Scientist: The target is 6-carboxy-5,6,7,8-tetrahydropterin synthase: MKLGYIEHMDCAHFLPGHAKCGVLHGHTYKVEVIIEGENKTGMIMDFADMKQTIRTVLAQYDHRALNDFLEYPSVENICEMLHKRFREKWSFNFTVRVWEGEGKWAEL

The starting design is a 64-residue minibinder: RPRLIFVDREGLYRDEFARHVFRAGKRILRNIAPRYLDPRGEYRVDVEVDPREAITSWNIRRIR

Folding the sequences together gives this model.
Amino acid sequence: MKLGYIEHMDCAHFLPGHAKCGVLHGHTYKVEVIIEGENKTGMIMDFADMKQTIRTVLAQYDHRALNDFLEYPSVENICEMLHKRFREKWSFNFTVRVWEGEGKWAEL
Amino acid sequence: RPRLIFVDREGLYRDEFARHVFRAGKRILRNIAPRYLDPRGEYRVDVEVDPREAITSWNIRRIR
Repeated sequence: MKLGYIEHMDCAHFLPGHAKCGVLHGHTYKVEVIIEGENKTGMIMDFADMKQTIRTVLAQYDHRALNDFLEYPSVENICEMLHKRFREKWSFNFTVRVWEGEGKWAEL
Repeated sequence: RPRLIFVDREGLYRDEFARHVFRAGKRILRNIAPRYLDPRGEYRVDVEVDPREAITSWNIRRIR
């Protein structure tokens, strides 16, 4: 069974040398986290605990320029970075999907 | 401090539902300005809001 939760972070970024995305701009990123588990007790994970962990990770980047953390903050590299940070918090299997506006996303 | 001029895409998205979005964008730009903006510059910030997705984007350019 899968359990999913969505949070948001507001970040600035630019892609150095890119023709269109090379100028500083910002997005509200939607971050979806999906965990897979068994419903043994009527609950896979408490949503409050899930939210708290997700907010703790995102707080490092929220209201920041992602270029402070990544040389090339493409949605792919943002997704990989966040997945690594969640892996530091969780040992179980999970999926992270990062949305950069409508219709554009990366998943790991 | 650089001067920032915020411009809505359309008047419909400047109402009470969009005000928190402008506040967040202003916070980001104030937070990053020391590293990314010229303190003597004047910048135009174009803001876009998608109420269906609760997604906001913006871009910034120097105008003086």

Where do they meet?

Colleague: All structures and outcomes here are computed, and none is measured. The binder's first helix and the following loop lie against target residues D10, F14, L24, H63 to A65, and D68. Its third strand runs along the target's L24 to T28, also reaching A12 and G101. Each variant is built from and compared with the best design so far, the reference.

Scientist: Does the binder gain or lose affinity with I to F at position 32 and W to S at position 58?

Colleague: It is predicted to lose a great deal. In the binder's helix, I32 rests against target L24, R64 and A65, while W58, on its third strand, covers target A12, H25 and G26. The variant cannot be placed reliably. Phenylalanine may crowd one patch while serine leaves the other bare.

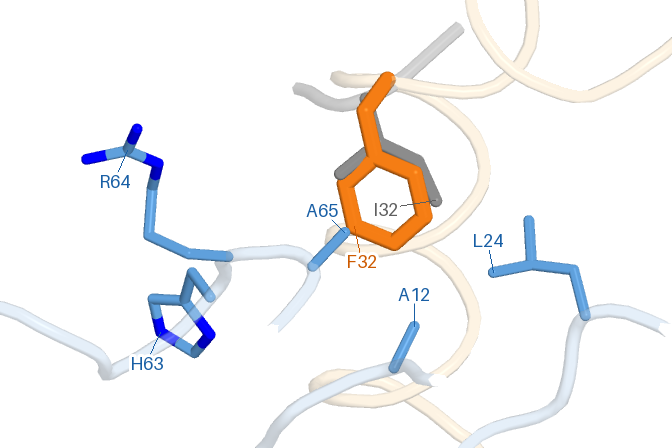
I to F at position 32, with the old side chain gray, the new one orange, and target L24, R64 and A65 blue. The close-ups each come from a single predicted structure, whose polar contacts are dashed; the text goes by what most predictions agree on, which may be fewer bonds.

Scientist: Would you expect R to N at position 27, with W to T at position 58, to help?

Colleague: No, I would expect much weaker binding, and no dependable arrangement emerges. The binder's helical R27 lies against target H63, which the shorter asparagine may not reach. Threonine suits a strand but cannot supply tryptophan's broad surface.

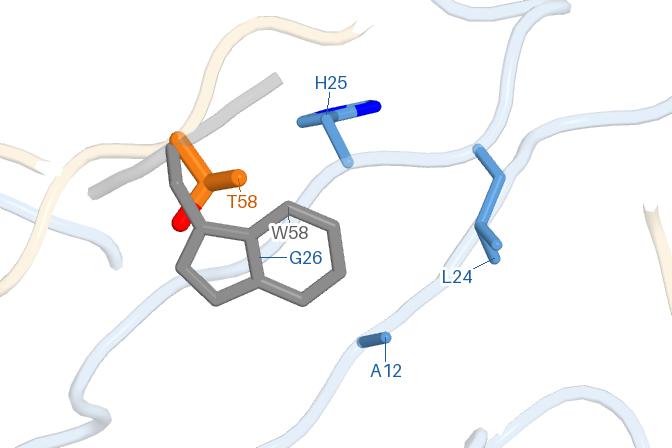
W to T at position 58, with target A12, H25 and G26.

Scientist: What happens with L to E at position 37 and I to L at position 55?

Colleague: Predicted binding deteriorates sharply, leaving the new contacts uncertain. The binder's loop residue L37 only grazes target L24, and its strand residue I55 rests on target G101. Such modest contacts don't explain so large a loss.

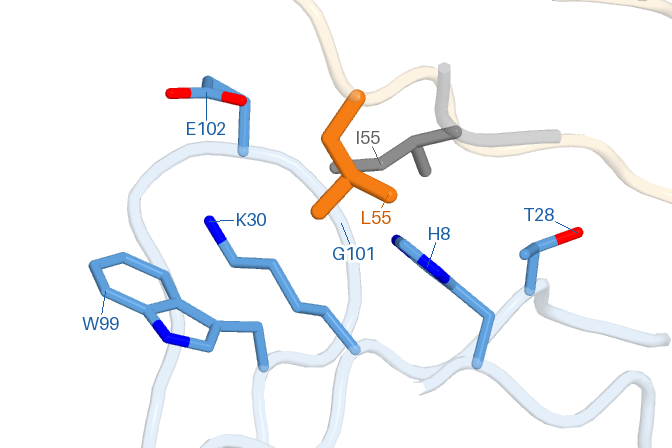
I to L at position 55, with target T28, G101 and E102.

Scientist: Take Y to F at position 36 with N to K at position 59. Stronger, weaker or unchanged?

Colleague: Weaker, by prediction, with no clear placement. The binder's loop residue Y36 touches target F14 and A65 and hydrogen-bonds to target D68. Phenylalanine lacks the hydroxyl for that bond. But lysine also adds charge where the binder's strand brushes target H25, so the effects can't be separated.

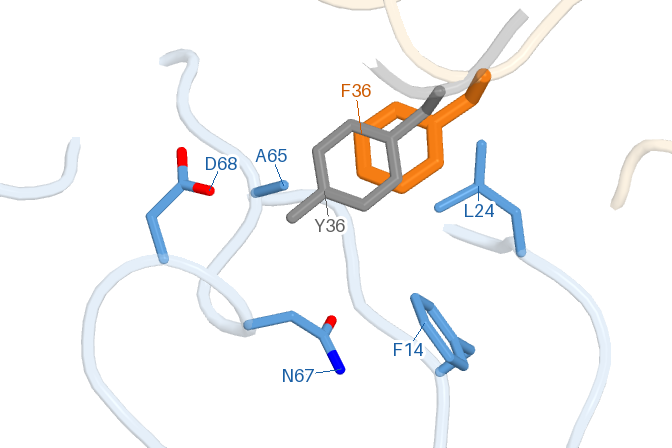
Y to F at position 36, with target F14, A65 and D68.

Scientist: After I to L at position 28 and E to D at position 53, how well does it bind?

Colleague: About as well as before, in the prediction, so neither mutation is kept. On the binder's helix, leucine retains isoleucine's contacts with target D10 and H63 and adds C11 and R64. In the binder's loop, the shorter aspartate loses touch with target E102, perhaps easing repulsion between acids at the cost of packing.

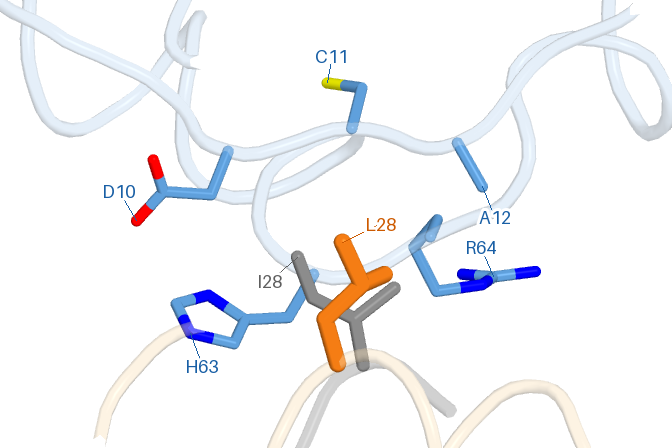
I to L at position 28, with target D10, C11, H63 and R64.

Scientist: Would I to H at position 28 and I to L at position 32 leave binding unaffected?

Colleague: No, it is predicted to drop, and the binder's placement becomes uncertain. Both isoleucines give the helix a nonpolar face against the target's H63 to A65 stretch. Histidine's polarity or leucine's different branching could spoil that fit.

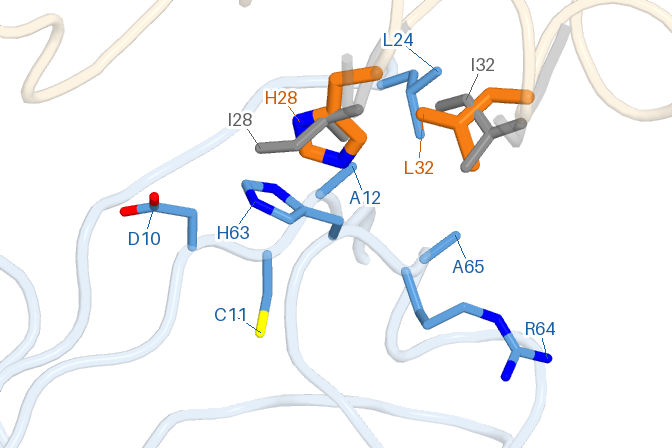
I to H at position 28 and I to L at position 32, with target D10, L24 and H63 to A65.

Scientist: Is affinity gained or lost with I to Y at position 28 and W to H at position 58?

Colleague: The predicted loss is large, with no trustworthy complex to inspect. Tyrosine may be too bulky beside target D10 and H63. Histidine keeps a ring for the patch at target A12, but a smaller, more polar one.

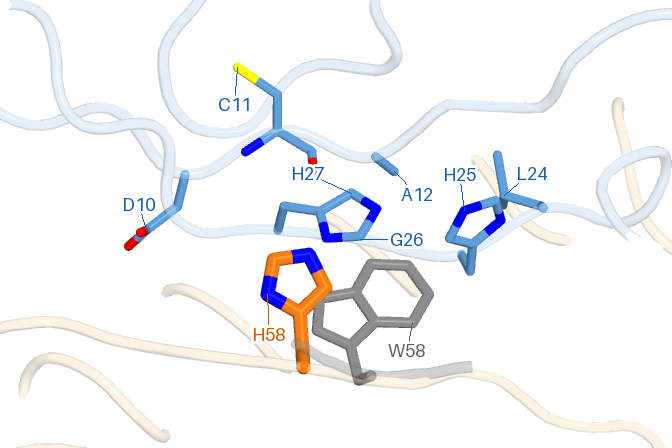
W to H at position 58, with target A12, H25 and G26.

Scientist: Should I to H at position 28, with R to L at position 35, help engagement?

Colleague: No, it is expected to hinder it badly. The binder's helical R35 forms a salt bridge with target D68, which leucine cannot make, and histidine again replaces nonpolar packing against target H63. Either could matter, and the variant's own contacts are unresolved.

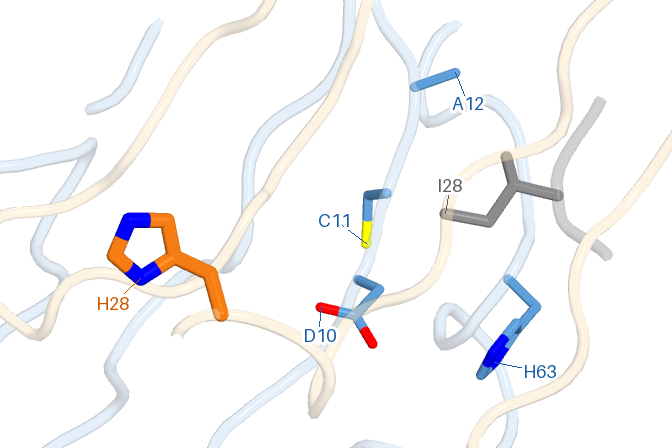
I to H at position 28, overlaid on the reference pose, with target D10 and H63.

Scientist: What becomes of binding with R to Q at position 35 and Y to F at position 36?

Colleague: It deteriorates in the prediction, and no convincing pose appears. These mutations remove the charge and the hydroxyl that the binder directs at target D68, possibly loosening this end of the starting interface.

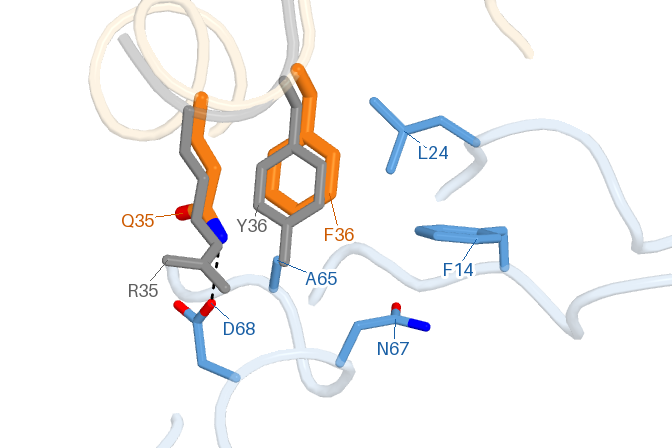
R to Q at position 35 and Y to F at position 36, with target F14, A65 and D68.

Scientist: How would you class N to H at position 31 with Y to W at position 36: stronger, weaker or unchanged?

Colleague: Much weaker, by prediction, and without a reliable placement. The binder's helical N31 hydrogen-bonds to the backbone of target H63, a geometry histidine may not match. Tryptophan adds bulk near target F14 and A65 and lacks the hydroxyl for target D68.

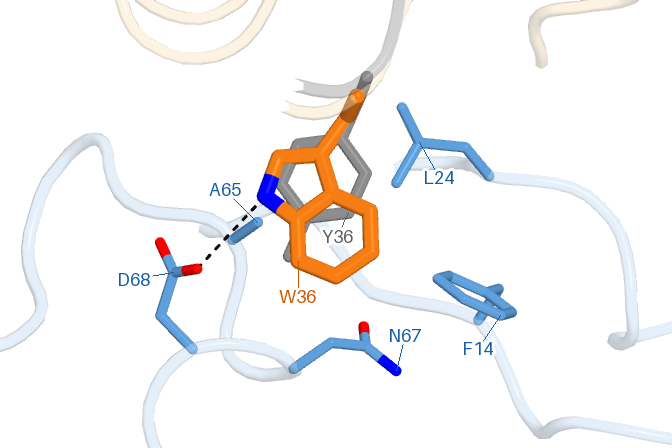
Y to W at position 36, with target F14, A65 and D68.

Scientist: After R to Q at position 35 and I to K at position 55, how well does it bind?

Colleague: Far better, as modelled, so this becomes the reference and both mutations are carried forward. Binder Q35 only brushes target D68 where arginine makes a salt bridge. Binder K55 gives up isoleucine's contact with target G101 without finding a steady partner, and binder T56 loses its backbone hydrogen bond to target T28.

Meanwhile, the binder's helix gains packing: F17 meets target T28, and H20 meets target D10 and T28. Lysine may suit an exposed position and let the binder settle differently, but neither mutation can be credited alone.

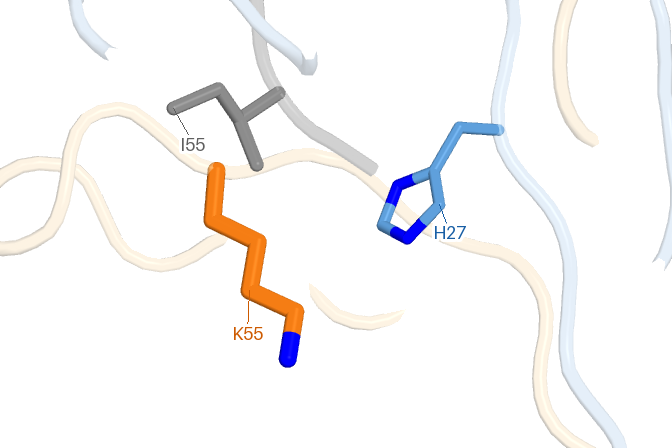
I to K at position 55, with the old binder overlaid on the new pose beside target H27.

Scientist: Is binding unaffected by H to Y at position 20 and W to Q at position 58?

Colleague: No, a steep drop is predicted, with no settled pose. In the reference, binder H20 hydrogen-bonds to target D10, and the longer tyrosine may not reproduce that geometry. Glutamine also removes the large ring from the binder's strand.

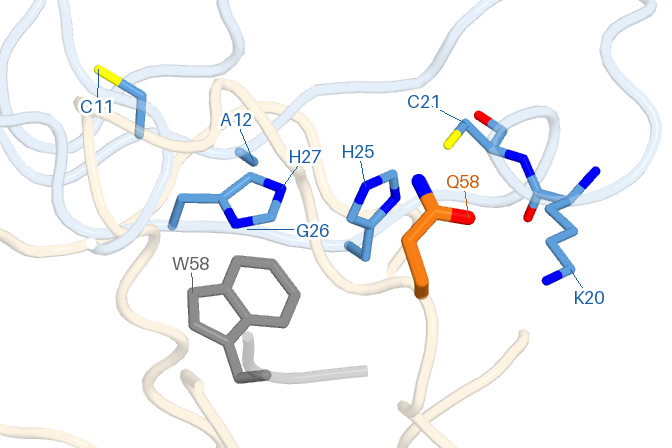
W to Q at position 58, overlaid on the reference pose, with target A12, H25 and G26.

Scientist: Does it gain or lose affinity with E to Y at position 53 and W to R at position 58?

Colleague: It loses heavily, by prediction, and its placement is unclear. Binder E53 only skims target K104, though tyrosine removes a complementary charge. Arginine is large, but flexible and charged, so size alone may not replace tryptophan.

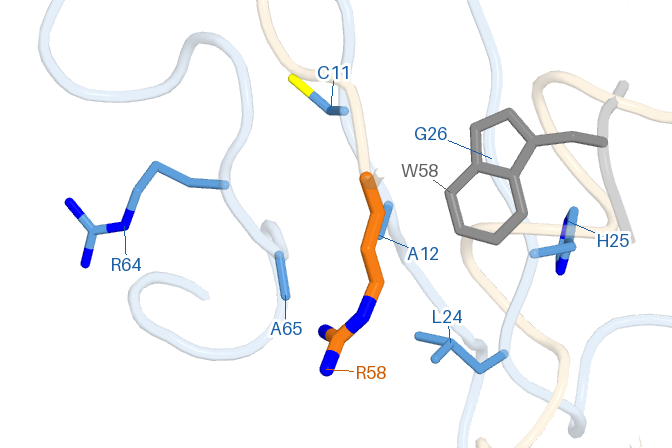
W to R at position 58, overlaid on the reference pose, with target A12, L24 and H25.

Scientist: Would you expect L to T at position 37 and I to L at position 60 to help?

Colleague: No, predicted engagement suffers greatly. Binder I60, on the third strand, sits against target L24, which binder L37 lightly touches. Reshaping this nonpolar cluster may matter, but without a credible new pose the size of the loss is unexplained.

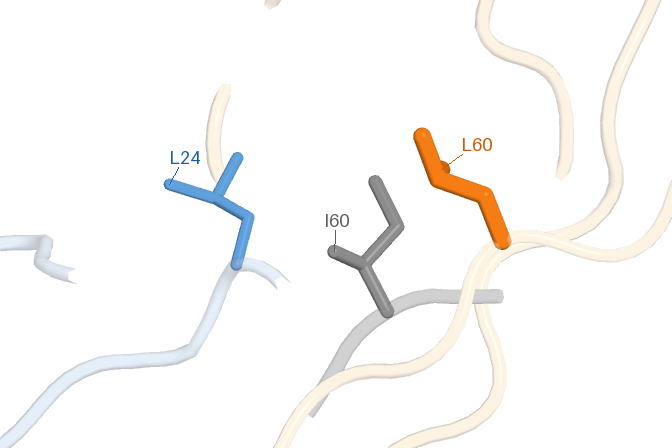
I to L at position 60, overlaid on the reference pose, with target L24.

Scientist: What happens with H to F at position 20 and E to D at position 53?

Colleague: Modelled binding deteriorates severely. Binder F20 loses histidine's hydrogen bond to target D10 and its packing, and binder F17 comes off target T28. Binder residue 53 merely trades a glancing contact with target K104 for one with E102. I suspect the lost polar ring, though it isn't tested alone.

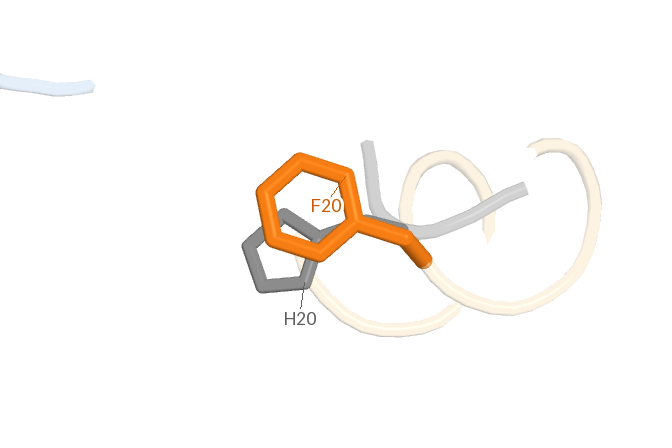
H to F at position 20, with the old binder overlaid on the new pose and no target residue near enough to draw.

Scientist: Stronger, weaker or unchanged for Y to F at position 36 with T to V at position 56?

Colleague: Stronger, in the prediction, making this the reference. The pose shifts, and binder F36 leaves target F14, A65 and D68 for the nonpolar L24. Where threonine only grazes target G26 and H27, the binder's strand-friendly V56 packs against G26 and pairs with its backbone. Binder R52 gains packing, a backbone hydrogen bond and a salt bridge with target E102.

In exchange, binder I32 leaves target L24 and A65, and binder W58 loses its backbone bond to target G26. Since F36 also appears in losing variants, its value may depend on its companions.

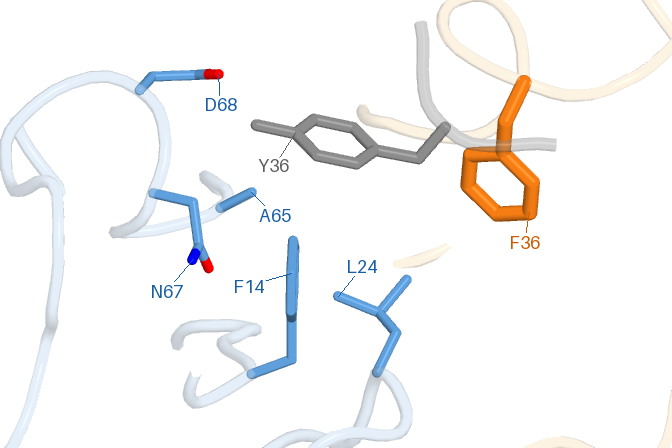
Y to F at position 36, with target F14, L24, A65 and D68.

Scientist: After F to Q at position 17 and S to P at position 57, how well does it bind?

Colleague: Far less well, as computed. Binder Q17 loses the ring's packing against target T28. Proline, like serine, only brushes target H25, but it lacks a backbone NH and may distort the binder's strand. New contacts from binder F36 to target A65 and binder A54 to target T28 apparently don't compensate.

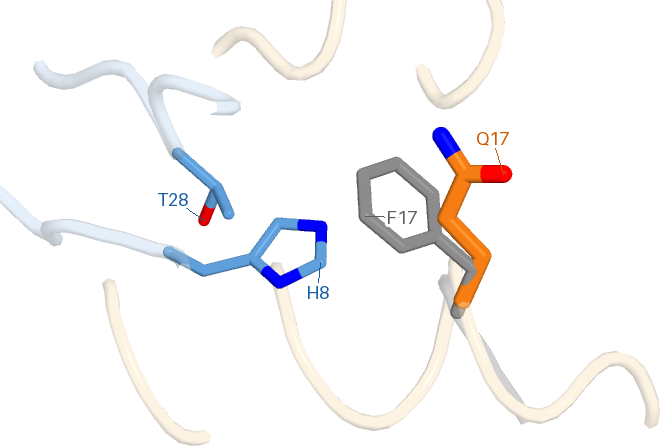
F to Q at position 17, with target H8 and T28.

Scientist: Which design is best overall?

Colleague: The one carrying Q35, F36, K55 and V56, predicted to bind far better than the start: RPRLIFVDREGLYRDEFARHVFRAGKRILRNIAPQFLDPRGEYRVDVEVDPREAKVSWNIRRIR

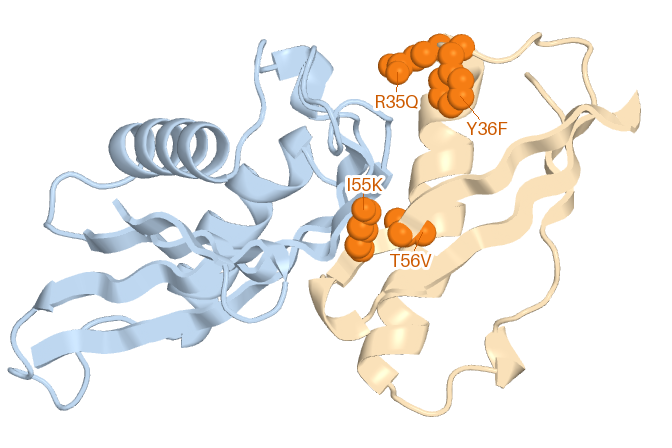
The final complex, with the target pale blue, the binder pale orange, and side chains that differ from the start as orange spheres.

Scientist: What does this target want from a binder?

Colleague: The predictions favor a closely packed helix beside a backbone-paired strand, though paired mutations make each position's role an inference. On the binder's helix, they favor aromatic F17 against target T28, hydrogen bonds from H20 to target D10 and from N31 to target H63, and aliphatic side chains at positions 28 and 32. In the binder's loops, F36 covers target L24, while R52 and E53 complement the charges of target E102 and K104.

On the binder's strand, A54 and V56 pair with the backbone of target T28 and G26, K55 lies along target H25 and H27, and W58 spreads over target A12, L24 and H25. The salt bridge and hydrogen bond to target D68 appear dispensable in this arrangement.

Every variant replacing binder W58 is predicted to fare far worse. The predictions also discourage, more tentatively, replacing binder H20, putting histidine or tyrosine at position 28, altering L37 and I60 together, or combining a polar residue 17 with proline in the strand.